# Fitting a minibinder to the strands of a DUF6265 protein

A phenylalanine lay in the middle of the site, its ring exposed on a sheet of strands edged with charged residues. It belonged to our target, a DUF6265 domain-containing protein from Sphingomicrobium. Every structure and binding outcome here came from computational prediction, with nothing measured at the bench.

The target sequence was: MLAPILALFLFAAHPGHDGGLEEVPTQTALEHAAWMEGRWVGTGMGGDVEEVWSPAQGGQMVGHLTYARDGKVIFYELMLLRPSEGALEMLVKHFDGDFTAWEEKDEWIRFAPETTDPGVLLFKGLTIFHDAGRMDATVRMKQADGSVKDVLFQLERAE

The starting design, an 88-residue minibinder, was: MVELDEDPEDVIAFLTGVAFIAARNGRVSRSELRALRHLVRAARNIEFTEEEAEALKKTREAFREYKETGSESALDKAIEALEEVAEE

Predicted complex (target, then binder):
Amino acid sequence: MLAPILALFLFAAHPGHDGGLEEVPTQTALEHAAWMEGRWVGTGMGGDVEEVWSPAQGGQMVGHLTYARDGKVIFYELMLLRPSEGALEMLVKHFDGDFTAWEEKDEWIRFAPETTDPGVLLFKGLTIFHDAGRMDATVRMKQADGSVKDVLFQLERAE
Amino acid sequence: MVELDEDPEDVIAFLTGVAFIAARNGRVSRSELRALRHLVRAARNIEFTEEEAEALKKTREAFREYKETGSESALDKAIEALEEVAEE
């Protein structure tokens, strides 16, 4: 288990507070995330990332992520992106390469909503910018020594 | 176009961190969020206009002051510097 991943779990559980921006209507918030549909490939934490998102259906988007290093899958994610508190929330469950789940069956990691805008999705502990098929996602992770580190994932649409 | 002597990855991490802090504190407009997105694009492509490079420099200086002092007026200055490149 990588220490930065463990630190993410501890930090991302931060309660949300309205940042003073107007709430985003539910359909508008999902439309601000519509660009995520498709397959994305890139890097982060010294490894390779692949992320795939389905189009919005049933009022949310569903995605999955594979993180690999040196040609070996280290972990998978199943992700939900859906309206919450006037913006969007991101929910995540993790699995080891052997498919053993990290979270209990009724638990998950939650990135609570802040706001959305065209090409911008802001959450507590996660920021995502998009432009022209390139996505930069920054995850705020608390390290074992108590310090905070922002980890950048850079992805491009793969078709 | 203006070259910066920082890694684009470091600039992008800085800009996304500013967005996170500003949004949490209720101190960023939607036009400023769009300006941040444009600066992230510029950093990724190493293609800064003079105006974008100046805005980034001002934002960094003010945000450093905020980090050192906790001053809310310094955070306001960091965010206001973005208005110079904001687009609708």
């Amino acid at each position: 288990m990588l220490a930065p991943i463990l630190a993410l779990f501890l930090f991302a559980a931060h309660p949300g507070h309205d940042g003073g921006l107007e709430e985003v209507p539910t359909q508008t918030a999902l439309e601000h995330a519509a660009w995520m549909e498709g397959r994305w490939v890139g890097t982060g934490m010294g490894g390779d990332v692949e992320e795939v998102w389905s189009p919005a259906q049933g009022g949310q988007m569903v995605g999955h992520l594979t993180y690999a290093r040196d040609g070996k899958v280290i972990f998978y994610e199943l992700m939900l992106l859906r309206p919450s508190e006037g913006a969007l929330e991101m929910l995540v469950k993790h699995f080891d390469g052997d498919f053993t789940a990290w979270e209990e069956k009724d638990e998950w990691i939650r990135f609570a909503p802040e706001t959305t805008d065209p090409g911008v999705l802001l959450f507590k502990g996660l920021t995502i910018f998009h432009d022209a098929g390139r996505m930069d996602a920054t995850v705020r992770m608390k390290q074992a020594d108590g310090s905070v580190k922002d980890v950048l994932f850079q992805l491009e649409r793969a078709e | 176009m203006v070259e910066l002597d920082e890694d684009p990855e470091d600039v992008i991490a800085f800009l996304t961190g500013v967005a996170f802090i500003a949004a949490r504190n209720g101190r960023v407009s939607r036009s400023e969020l769009r300006a941040l997105r444009h600066l992230v694009r510029a950093a990724r492509n190493i293609e800064f206009t003079e105006e974008e490079a100046e805005a980034l420099k001002k934002t960094r200086e003010a945000f450093r002051e905020y980090k050192e002092t906790g001053s809310e007026s310094a955070l306001d200055k960091a965010i206001e510097a973005l208005e110079e490149v904001a687009e609708e």

Two binder helices covered the site. Helix 1 ran past the target's Leu152, Thr138 and Arg140, while helix 2 stretched from its Asp117 across that phenylalanine, Phe129, to Asp136. Each variant was built on the running best and compared with it.

## The middle of the sheet and its borders

L33I+L36F was predicted to be unfavorable for binding. In helix 2, Leu36 had rested on the target's Phe129, and Leu33 had grazed a patch including Val120 and Leu122. The variant could not be placed reliably. Either new shape may have fitted poorly, and the starting design stayed.

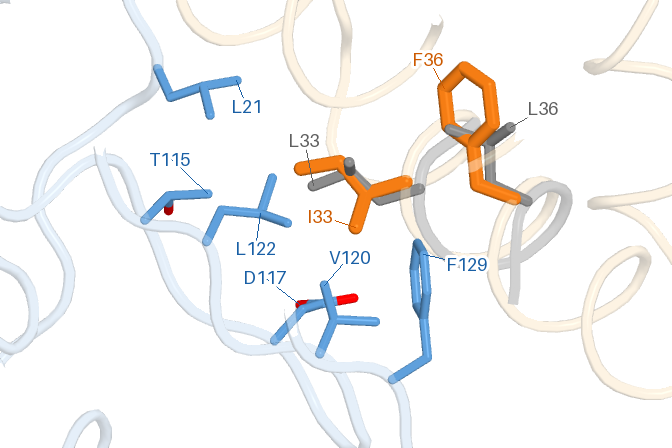
L33I+L36F is shown near target Val120, Leu122 and Phe129, with old side chains in gray, new ones in orange and target residues in blue. The close-ups each come from a single predicted structure, whose polar contacts are dashed; the discussion ignores those that don't recur across predictions.

The A13T variant gained predicted affinity and became the running best. Ala13, in helix 1, had just reached the target's Asp150, and threonine brushed Leu152 as well. The larger side chain perhaps filled a little space, though such faint contacts hardly explained the gain.

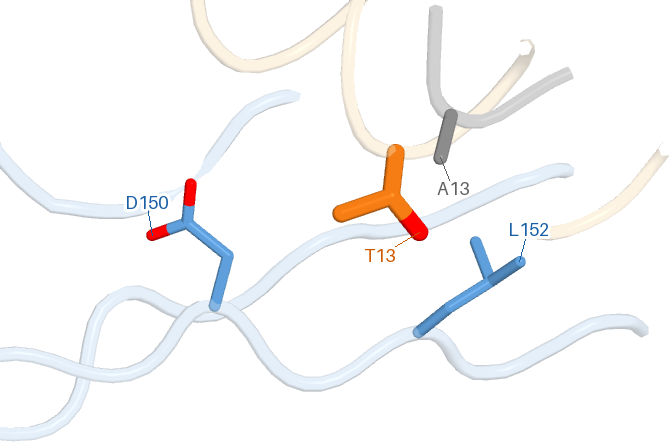
A13T is shown beside target Asp150 and Leu152.

The R37F+E80F variant's modelled grip on the target was far looser than before. Arg37, in helix 2, had hydrogen-bonded to the target backbone at Pro118 and His130, lain against Gly119, Val120 and Phe129, and paired with Asp131. Glu80, in helix 4, had made no lasting contact. No dependable complex emerged, and suspicion fell on position 37, though this pair could not settle it.

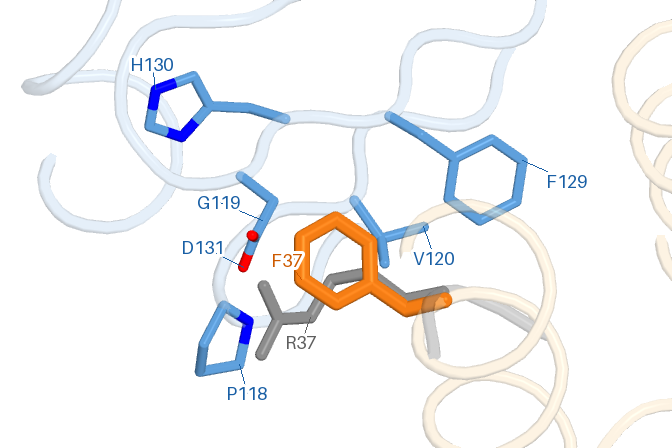
R37F is overlaid on the earlier pose, near target Pro118, Phe129 and Asp131.

T16A was computed to be favorable for binding, and it joined A13T in the running best. Thr16, in helix 1, had touched the target's Phe129 and hydrogen-bonded to Thr138. Alanine gave up that bond and settled against Thr127 and Thr138. Meanwhile the binder's Thr13 closed on Asp150, and its Ala19 left Phe129. A smaller, unbranched side chain apparently let the helix seat better.

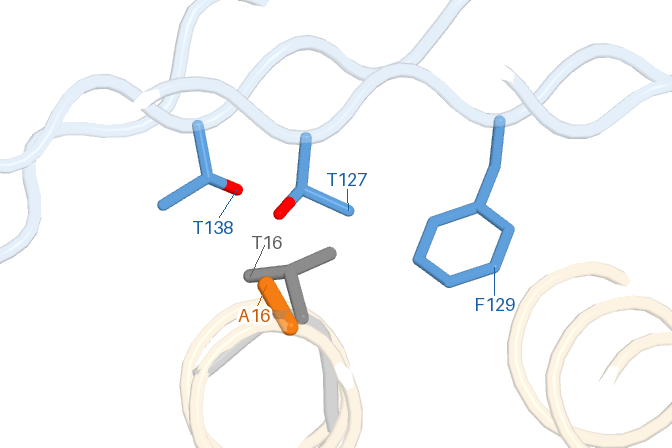
T16A is shown with target Thr127, Phe129 and Thr138.

## The rim of the site

The R44Y variant lost a great deal of predicted affinity. Arg44, in helix 2, had formed salt bridges with the target's Asp136 and Glu156 and bonded to the backbone of Leu155, despite the like charge of Arg134 nearby. Tyrosine left the binder without a convincing placement, probably because a neutral ring could not serve those carboxylates.

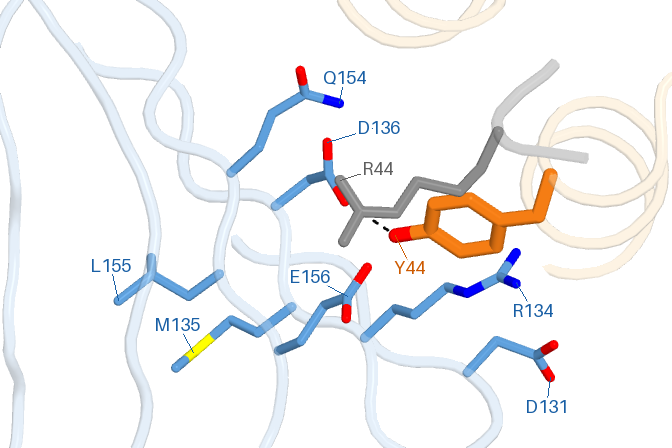
R44Y is shown among target Arg134, Asp136, Leu155 and Glu156.

The A23G variant's predicted grip was about as tight as before, so alanine stayed. This helix 1 residue had only skimmed the target's Leu21, Glu114 and Leu122, and glycine still skimmed Glu114. The methyl group seemed to contribute little.

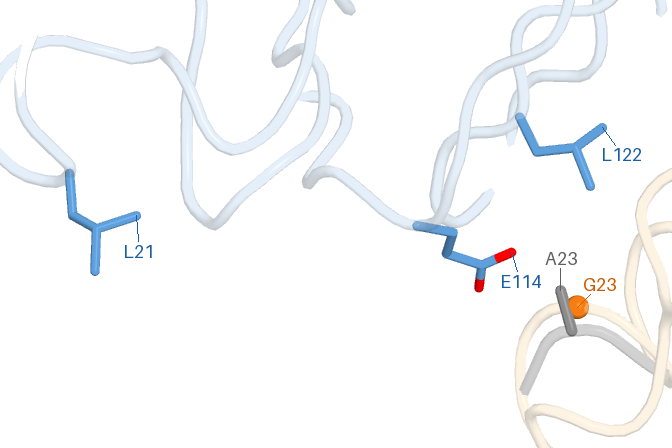
A23G is shown near target Leu21, Glu114 and Leu122.

F20Y+R44E was predicted to be strongly unfavorable for binding. Phe20, in helix 1, had leaned on the target's Lys124, Gly125 and Arg140, and the variant found no clear position. Glutamate at binder position 44 would have faced the acidic Asp136 and Glu156, a plausible source of repulsion. The effect of tyrosine's hydroxyl could not be separated out.

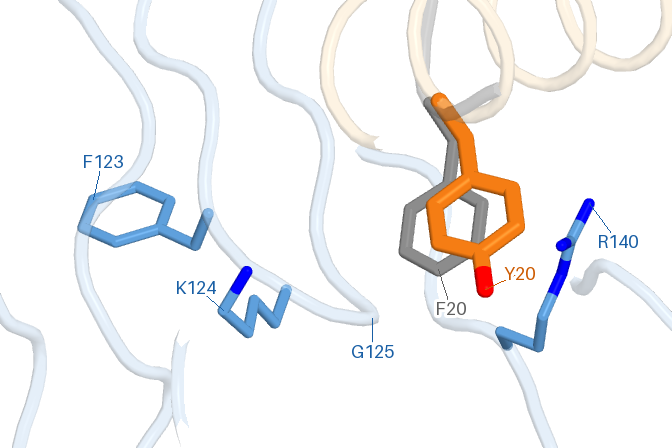
F20Y is overlaid on the earlier pose, near target Lys124, Gly125 and Arg140.

The R37F variant, this time with no second mutation, suffered a large loss of computed affinity. In the running best, Arg37 had bonded to the backbone of the target's Pro118 and lain along Gly119 and Val120. With phenylalanine, the placement again became uncertain. This mutation alone was therefore enough, perhaps because a broad, rigid ring fitted badly beside that loop.

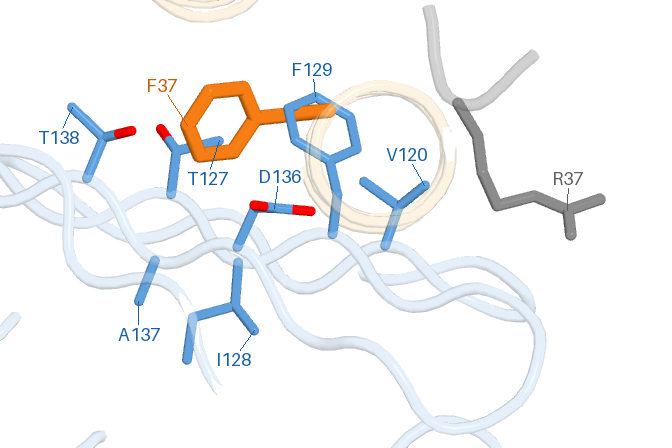
R37F is overlaid on the earlier pose, with target Val120, Thr127, Phe129 and Asp136.

The R30Y+R34Q variant's expected grip was much looser than that of the running best. Both residues sat in helix 2. Arg30 had paired with the target's Asp117 and hydrogen-bonded to Thr115 and the backbones of Glu22 and Thr116, while Arg34 had scarcely reached Asp117. No trustworthy arrangement remained. Losing the Arg30 network seemed the likelier cause, although neither mutation was tried alone.

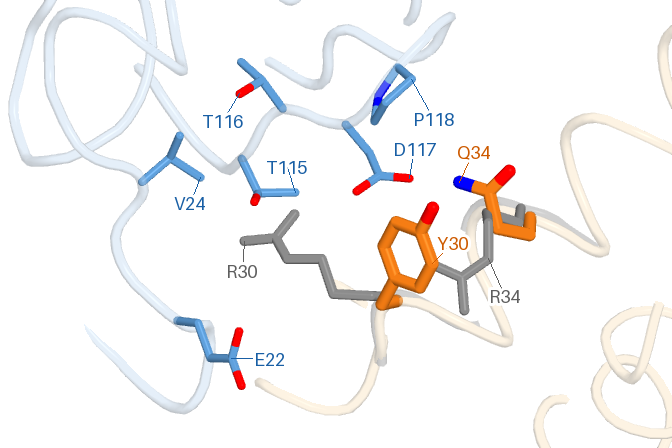
R30Y+R34Q is overlaid on the earlier pose, near target Glu22, Thr115, Thr116 and Asp117.

## The strands beneath helix 1

F20M was favorable for predicted binding and was carried forward. Where the binder's phenylalanine had met the target's Lys124, Gly125 and Arg140, methionine let go of Lys124, kept the others and reached Leu126, Thr127 and Thr138. A flexible nonpolar chain presumably followed the sheet more closely than a flat ring could.

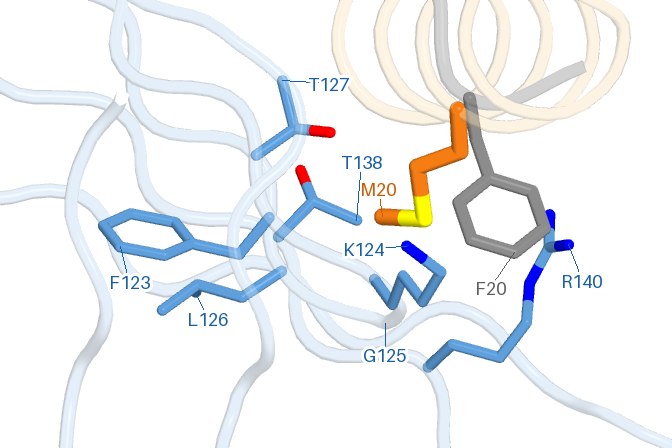
F20M is shown with target Lys124, Gly125, Thr127, Thr138 and Arg140.

The I12S+L36V variant lost modelled affinity. Ile12, in helix 1, had covered the target's Asp136 and Leu152, whereas serine offered only a hydrogen bond to Asp136. The binder's Val36 still met Phe129, but its Ala16 left Thr127, and its Arg37 switched backbone partners from Pro118 to His130. Reduced nonpolar packing at either mutated position may have been responsible.

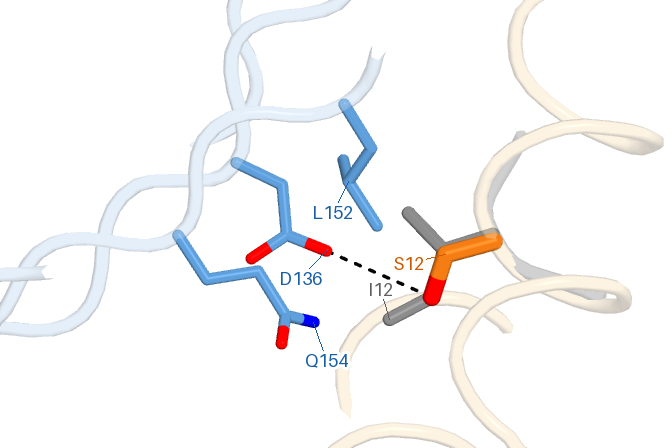
I12S is shown beside target Asp136, Leu152 and Gln154.

The A16S variant's computed grip was neither noticeably tighter nor looser, and alanine remained. Serine kept the contacts with the target's Thr127 and Thr138 and restored the hydrogen bond to Thr138. That bond apparently brought little net benefit, which suggested that threonine's drawback had been its extra methyl group.

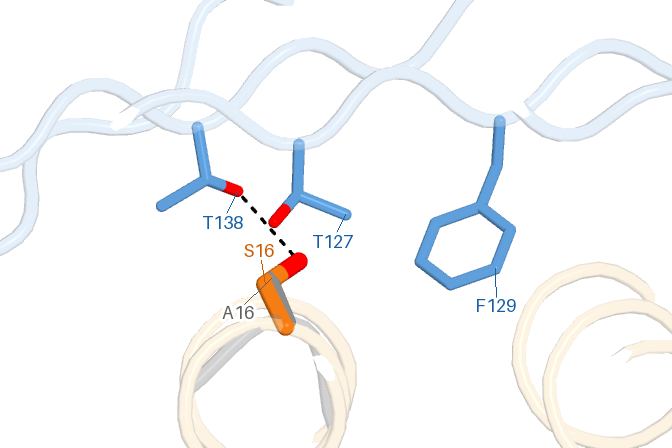
A16S is shown with target Thr127, Phe129 and Thr138.

G17S+I21D was predicted to be favorable for binding, and both mutations entered the running best. These helix 1 positions had hardly touched the target. Now Ser17 hydrogen-bonded to its Asp150, and Asp21 formed a salt bridge with its Arg140, although the binder's Arg44 lost the backbone bond to Leu155. Giving exposed charges polar partners plausibly helped, but neither mutation could be credited alone.

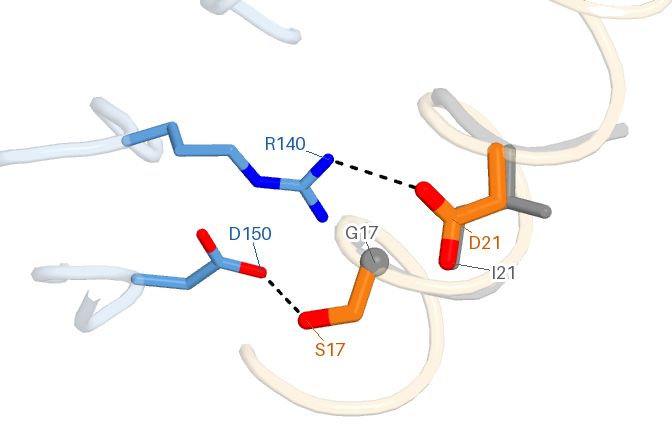
G17S+I21D is shown opposite target Arg140 and Asp150.

## The loop and edges flanking the sheet

The R37L variant roughly kept its predicted affinity and was not adopted. Leucine lost arginine's bond to the target's Pro118 backbone, but still lay on Gly119 and Val120 and added Phe129, whose backbone gained a bond from the binder's Arg44. Positive charge thus appeared dispensable at position 37, and phenylalanine's trouble looked more like a matter of shape.

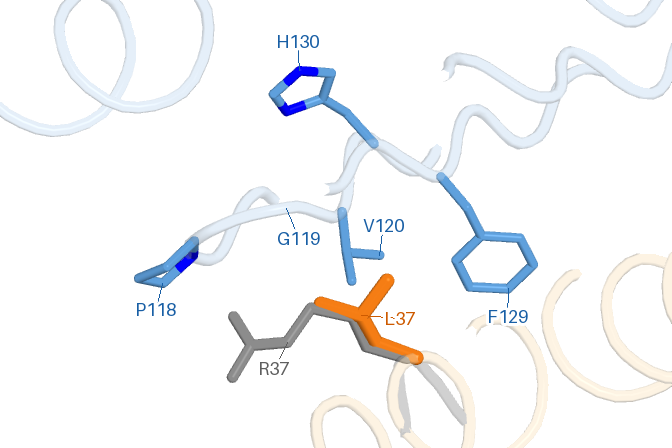
R37L is shown beside target Pro118, Gly119, Val120 and Phe129.

The E9S+S17Q variant's modelled grip was looser than before. Glu9, in helix 1, had rested on the target's Leu152, which serine only brushed. Gln17 kept the hydrogen bond to the target's Asp150 and pressed against it, but the binder shifted and its Thr13 lost that same partner. The longer glutamine may have displaced the helix, or shortening residue 9 may have removed a support.

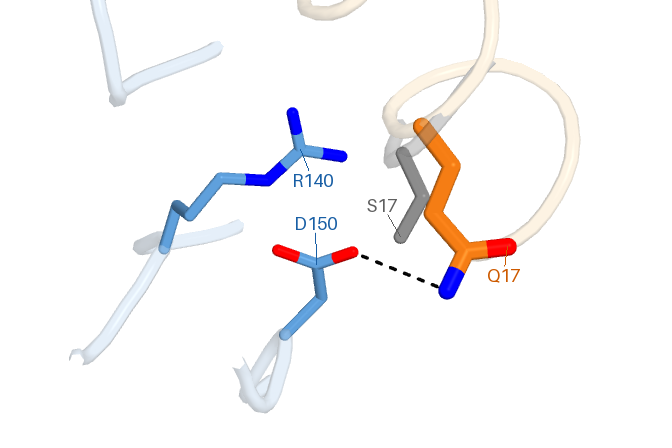
S17Q is shown near target Arg140 and Asp150.

A23G+R37L was computed to be about neutral for binding, leaving the running best unchanged. The binder's Ala23 had by now settled on the target's Glu114, and glycine weakened that contact. Leu37 again traded the Pro118 bond for contact with Phe129. Elsewhere, the binder's Ala16 backbone bonded to Thr127, while its Val28 left the target's Leu21. The result matched that of each mutation alone.

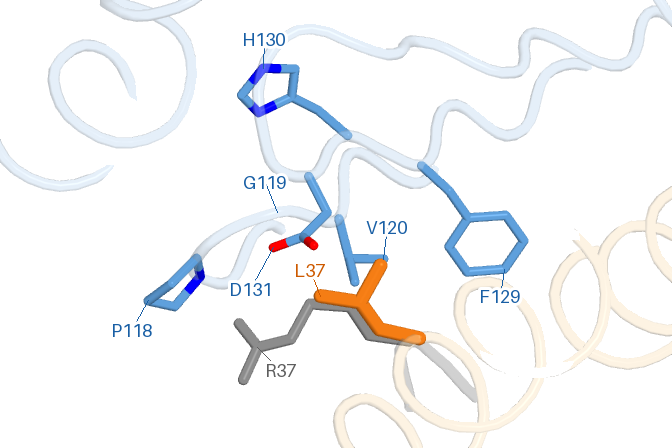
R37L is shown with target Pro118, Val120, Phe129 and Asp131.

## The whole interface

The overall best design carried A13T+T16A+G17S+F20M+I21D, all in helix 1. It was predicted to bind far better than the start, with a confidently modelled interface.

Its sequence was: MVELDEDPEDVITFLASVAMDAARNGRVSRSELRALRHLVRAARNIEFTEEEAEALKKTREAFREYKETGSESALDKAIEALEEVAEE

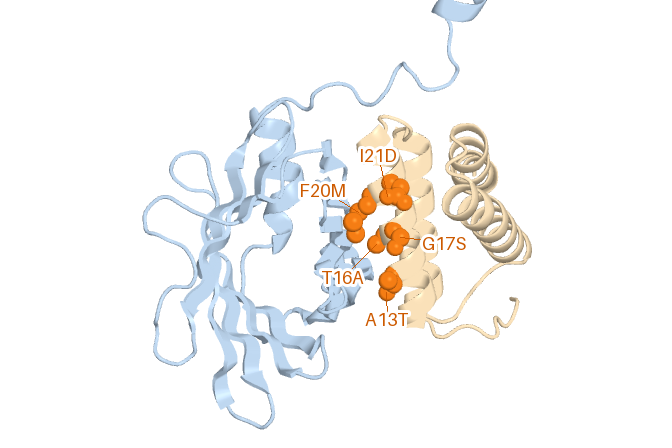
The final complex is shown with the target in pale blue, the binder in pale orange and the side chains changed from the start as orange spheres.

So what did this target want? Along binder helix 1, the predictions favored a small, unbranched residue at 16, flexible methionine at 20 and threonine at 13. They also favored serine at 17 together with aspartate at 21, facing the target's Asp150 and Arg140. Along helix 2, they favored keeping arginines at 30 and 44, opposite the target's Asp117 and Asp136, with the evidence clearest for 44. Nonpolar contacts came from the binder's Leu36 and Val40 on Phe129, and from its Ile12 on Leu152.

Binder position 37 accepted arginine or leucine, and 23 accepted alanine or glycine. The predictions argued against phenylalanine at 37 and tyrosine at 44. On the weaker evidence of paired mutations, they also disfavored glutamate at 44, replacing the arginines at 30 and 34, reshaping the aliphatic residues at 12, 33 and 36, and lengthening residue 17 while shortening residue 9.